Engineer: A tyrosine stands out in one loop of this site on the YlxP-like protein from Bacillales.

The target sequence is: MIGAVHCECLIYQAQSLKEKRAVLKSITARLKQKLNVSAAEMDYQNLWQRTAISVVTINQEKSIVEKELQAALDMIDQMPEIERTVTEYEWL

The starting nanobody is: DVQLVESGGGLVQPGGSLRLSCAASGFTFSDYAVGWFRQAPGKEREFIGGIKLKKGSTYYAVSVKGRFTISRDNSKNTLYLQMNSLRPEDTAVYYCAAIDPYRESSDGNDLYWGQGTLVTVSS

How do they meet?

Analyst: That tyrosine, target Tyr12, lies against binder Ala33, Phe47 and Ile99, numbered sequentially rather than by an antibody scheme. The binder's CDR2 loop meets target Glu83, and CDR3 follows target Leu47 through Arg50. These structures, like every change in binding, come from prediction, not measurement.

Engineer: What does binder Tyr102 to Asp do in CDR3?

Analyst: Predicted affinity is about unchanged, so the edit is dropped. Either side chain only grazes target Arg50, and the new negative charge finds no salt bridge.

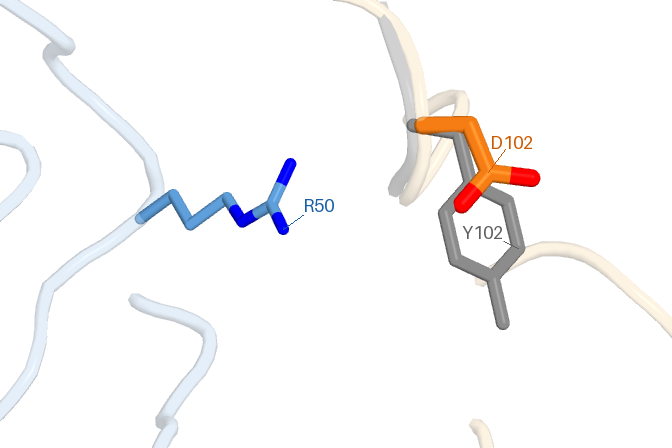
Tyr102 to Asp, with the old side chain gray, the new one orange and target Arg50 blue. The close-ups each come from a single predicted structure, whose polar contacts are dashed; some don't hold up in repeat predictions, and the text doesn't count them.

Engineer: And Leu53 to His in CDR2, with Asn109 to His in CDR3?

Analyst: That is a poorer predicted binder than the start. His53 keeps the backbone hydrogen bond to target Glu83 but leaves target Leu10. His109 still rests on target Trp48 but lacks the hydrogen bond to target Gln49. Either edit could be responsible.

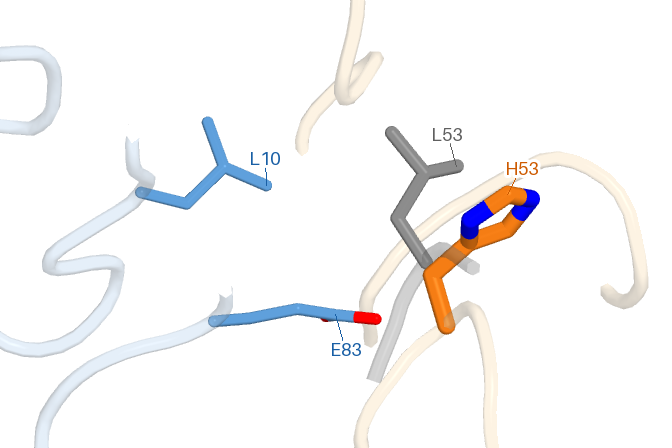
Leu53 to His beside target Leu10 and Glu83.

Engineer: What about Ile99 to Thr and Pro101 to Asp, both in CDR3?

Analyst: Predicted affinity falls sharply. Ile99 touches target Tyr12 and Gln49, and the Pro101 backbone bonds to target Arg50, but the variant cannot be placed reliably. Lost hydrophobic surface or a looser loop might be the cause.

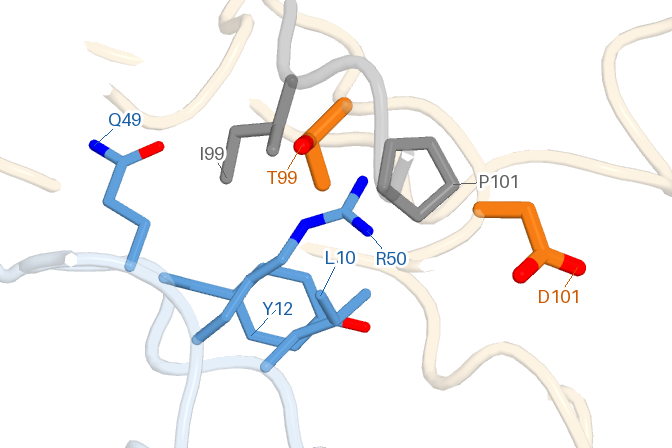
Ile99 to Thr and Pro101 to Asp near target Leu10, Tyr12, Gln49 and Arg50.

Engineer: Further along CDR3, Gly108 to Val with Leu111 to Tyr?

Analyst: By the model, it is about as likely to bind as the start. Val108 keeps the backbone bond to target Trp48 and leans on that residue too. Tyr111 stays against target Gln49, adding packing and a hydrogen bond with target Tyr12. However, binder Arg45 loses its bonds to target Gln15, perhaps cancelling the gains.

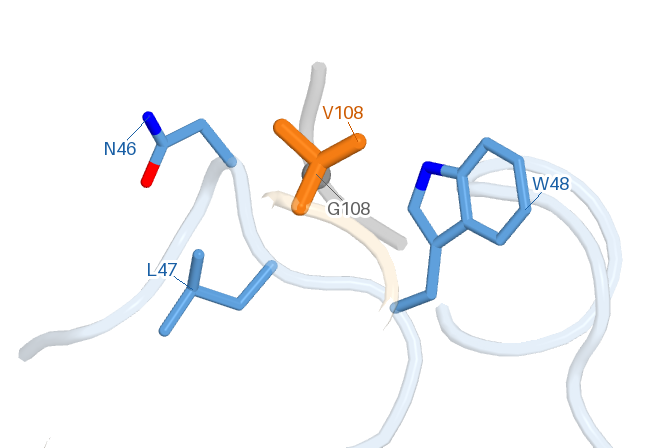
Gly108 to Val alongside target Asn46, Leu47 and Trp48.

Engineer: How about Ile51 to Leu in CDR2, with Asn109 to Gln?

Analyst: It is a far poorer predicted binder, with no dependable structure. Ile51 has no lasting target contact, so leucine might disturb the nanobody itself, while the longer glutamine might fit badly by target Trp48 and Gln49.

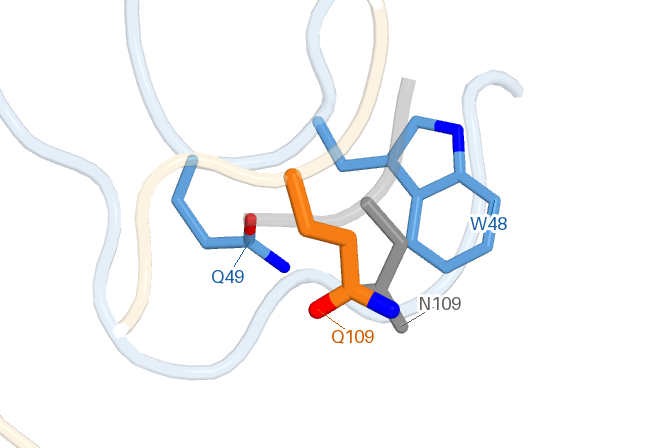
Asn109 to Gln beside target Trp48 and Gln49.

Engineer: What does Ala33 to Met do in CDR1?

Analyst: Predicted affinity holds about level. Methionine extends alanine's contact with target Tyr12 to target Leu10 and Glu83. Meanwhile binder Leu53 leaves Leu10 and binder Glu104 loses its salt bridge to target Arg50, suggesting an even trade. Alanine stays.

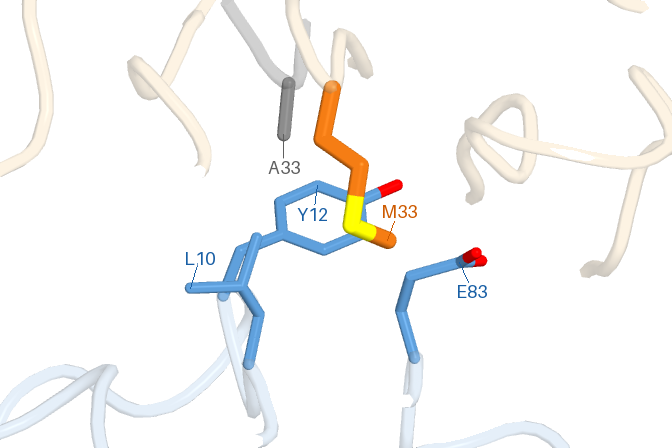
Ala33 to Met among target Leu10, Tyr12 and Glu83.

Engineer: And Ala33 to Met together with Asn109 to Thr?

Analyst: The model finds this less likely to bind than the start, and its placement is uncertain. Since Met33 alone is neutral, suspicion falls on Thr109 or the combination. Branched threonine may not reproduce asparagine's fit against target Trp48 and Gln49.

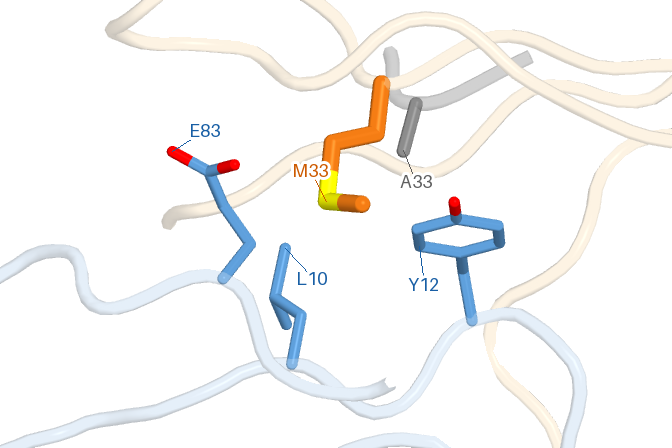
Ala33 to Met in the paired variant, near target Leu10, Tyr12 and Glu83.

Engineer: What of Leu53 to Ala, with Ser106 to Asp in CDR3?

Analyst: Predicted affinity falls. Alanine trims a side chain that touches target Leu10, whereas Ser106 has no consistent target partner. Without a trustworthy structure, the cause stays open.

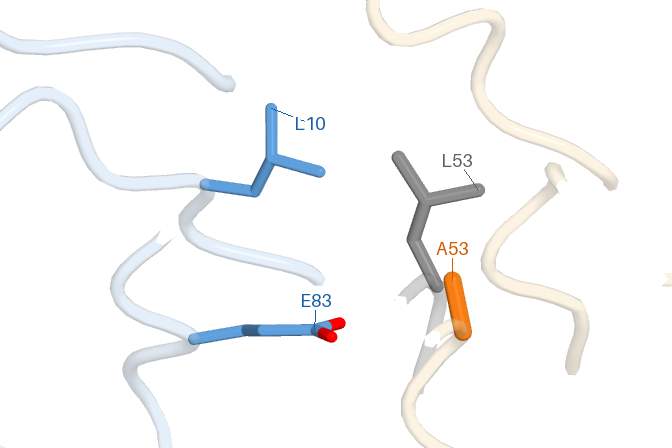
Leu53 to Ala near target Leu10 and Glu83.

Engineer: Leu53 to Met with Asn109 to Tyr?

Analyst: This variant is much less likely to bind, by the model, and settles into no clear arrangement. Flexible methionine by target Leu10 or a bulky ring by target Trp48 could be at fault. The start remains the best design so far.

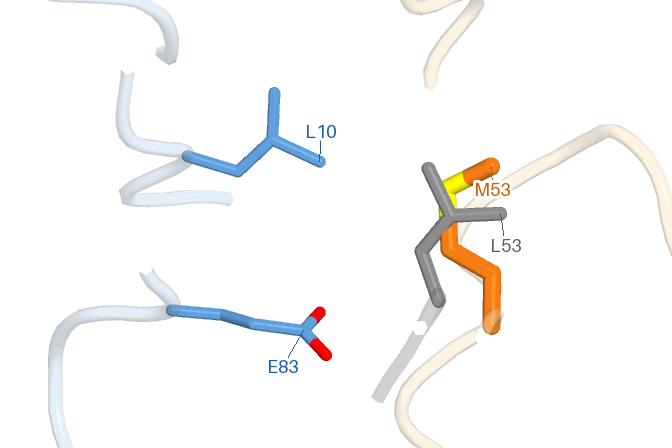
Leu53 to Met, overlaid on the earlier design's pose, with target Leu10 and Glu83.

Engineer: What happens with Glu104 to Tyr in CDR3?

Analyst: Predicted affinity rises greatly, making this the best design so far. Glutamate touches target Leu47 and forms a salt bridge with target Arg50. Tyrosine gives up the charge pair but lies against both residues and target Tyr44. A broad ring probably suits this patch because even arginine offers a flat face and a hydrocarbon stem. Elsewhere, binder Gly35 and Phe37 gain contacts with target Tyr12.

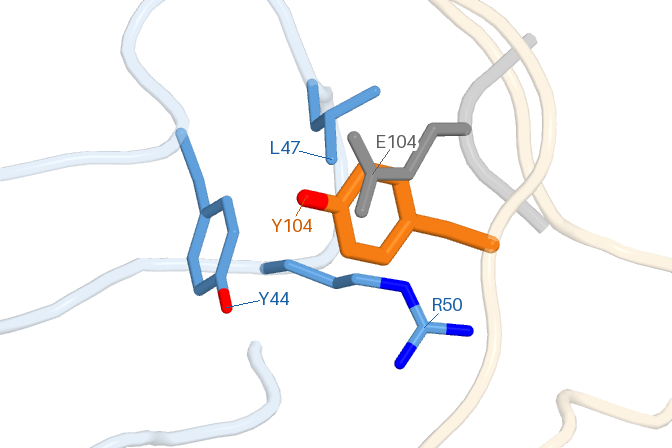
Glu104 to Tyr among target Tyr44, Leu47 and Arg50.

Engineer: Keeping Tyr104, what about Ala97 to Met at the base of CDR3?

Analyst: That gives a far poorer predicted binder. The Ala97 backbone hydrogen-bonds to target Tyr12. Methionine presses against the tyrosine instead, and binder Gly35, Phe37 and Ile99 all lose their contacts with it. The extra bulk seems to push Tyr12 out of its seat.

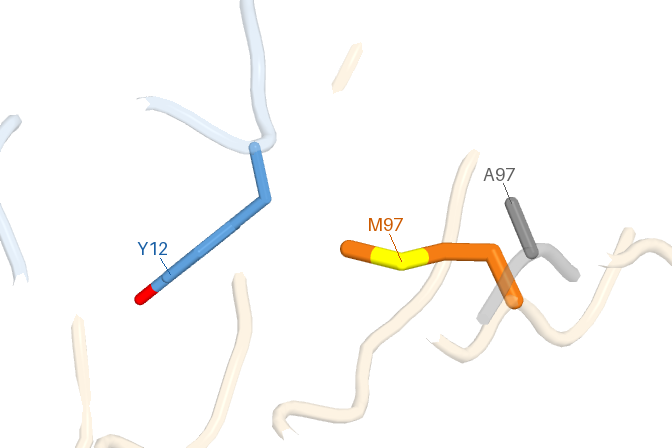
Ala97 to Met beside target Tyr12.

Engineer: And Leu53 to Ala by itself?

Analyst: Modelled affinity falls below that of the best design so far. The backbone bond to target Glu83 survives, but binder Gly35, Phe37 and Ala97 lose contacts with target Tyr12, so the effect may be indirect.

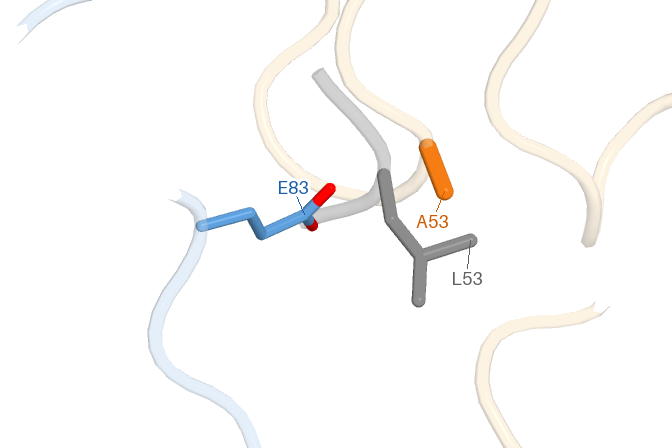
Leu53 to Ala next to target Glu83.

Engineer: How do Arg103 to Lys and Asp110 to Asn fare in CDR3?

Analyst: Together they make binding less likely, by the model. Lys103 loses arginine's backbone bond to target Arg50. Neutral Asn110 keeps the backbone bond to target Gln49 but cannot form aspartate's salt bridge with Arg50. Both edits remove a link to that residue, so neither can be singled out.

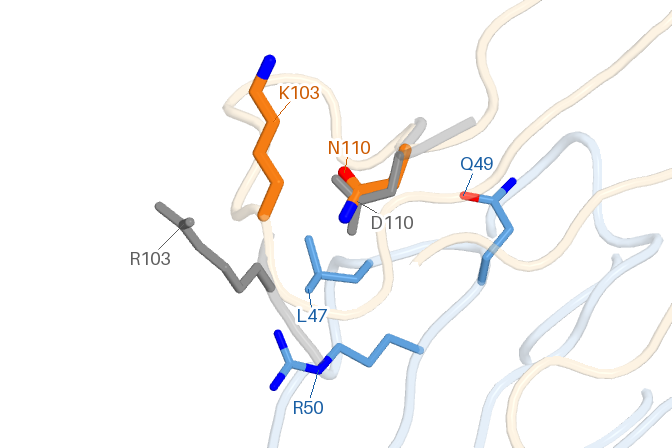
Asp110 to Asn and Arg103 to Lys near target Leu47, Gln49 and Arg50.

Engineer: What about Ile99 to Leu?

Analyst: It is a better predicted binder and becomes the best design so far. Leucine retains isoleucine's contacts with target Leu10, Tyr12 and Gln49 but not Arg50, while binder Arg45 gains packing against target Gln15. Moving the side chain's branch may ease the fit, though the contacts give no clear explanation.

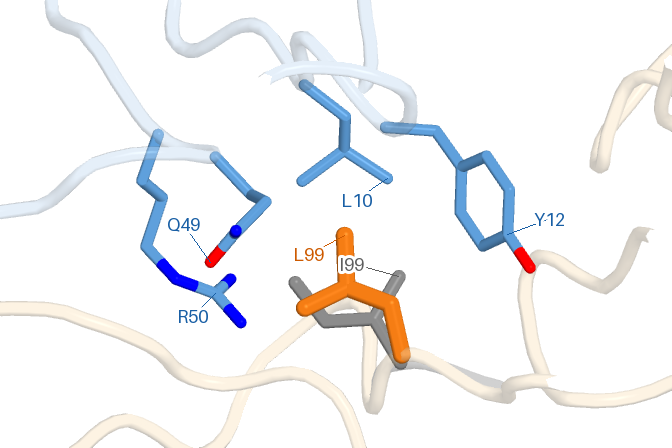
Ile99 to Leu among target Leu10, Tyr12, Gln49 and Arg50.

Engineer: With Leu99 carried forward, what does Leu53 to Ala do?

Analyst: Predicted affinity falls, so Leu53 stays. The backbone bond to target Glu83 persists, and binder Lys55 and Tyr59 even gain contacts, which leaves the decline unexplained.

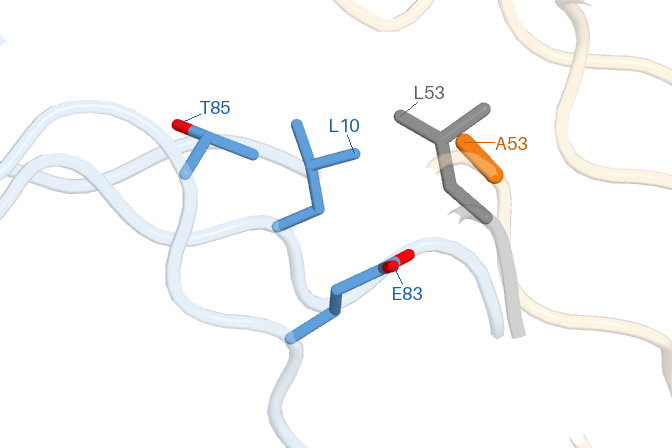
Leu53 to Ala with target Leu10, Glu83 and Thr85.

Engineer: And Phe29 to Ile in CDR1, with Asn109 to Gly?

Analyst: The model makes this more likely to bind than the best design so far, and both edits are kept. Neither residue at position 29 touches the target steadily. Gly109 only brushes target Trp48 and Gln49, giving up asparagine's packing and hydrogen bond, and binder Asp110 loses its salt bridge to target Arg50. Contacts do not account for the gain. Glycine might allow an easier backbone turn, or Ile29 might adjust CDR1.

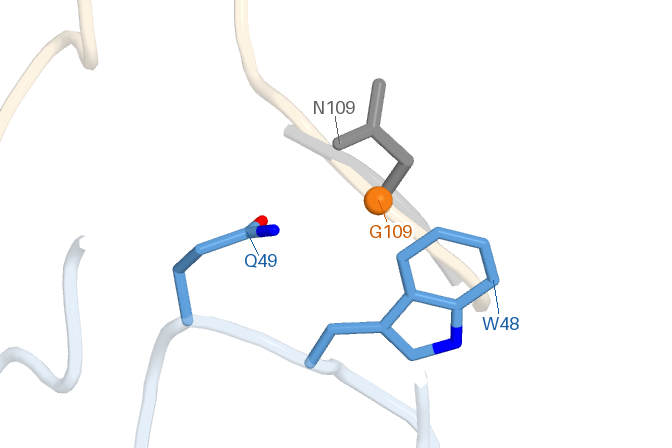
Asn109 to Gly beside target Trp48 and Gln49.

Engineer: Which design is best overall?

Analyst: The one combining Phe29 to Ile, Ile99 to Leu, Glu104 to Tyr and Asn109 to Gly. It is a far better predicted binder than the start, with a confidently modelled interface.

Its sequence is: DVQLVESGGGLVQPGGSLRLSCAASGFTISDYAVGWFRQAPGKEREFIGGIKLKKGSTYYAVSVKGRFTISRDNSKNTLYLQMNSLRPEDTAVYYCAALDPYRYSSDGGDLYWGQGTLVTVSS

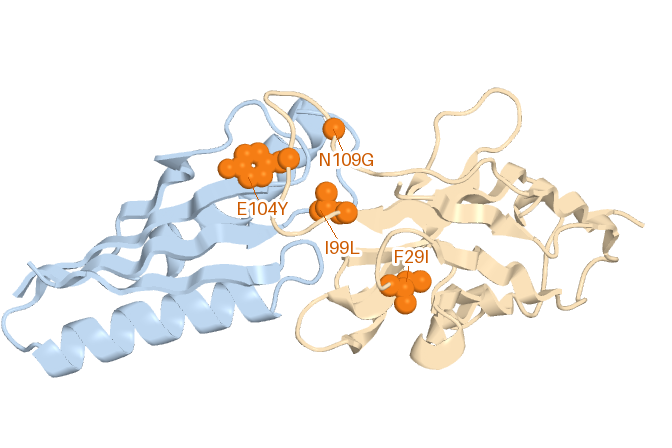
The final complex, with the target pale blue, the binder pale orange and side chains that differ from the start as orange spheres.

Engineer: So what does this target want from a binder?

Analyst: The predictions favor an aromatic ring at binder position 104, against target Tyr44, Leu47 and Arg50. Around target Tyr12, they favor binder Leu99 and a small residue at 97, alongside framework Phe37 and Phe47. Backbone hydrogen bonds tie CDR2 to target Glu83 and CDR3 to target Trp48 through Arg50. In the binder, leucine is preferred to alanine at 53, Arg103 and Asp110 are best kept as a pair, and Gly109 is supported only together with Ile29.

They argue against bulk at binder position 97 and, less certainly because the edits come in pairs, against polar replacements at 99 and 101 or larger or branched side chains at 109. Extra contacts alone do not ensure higher predicted affinity.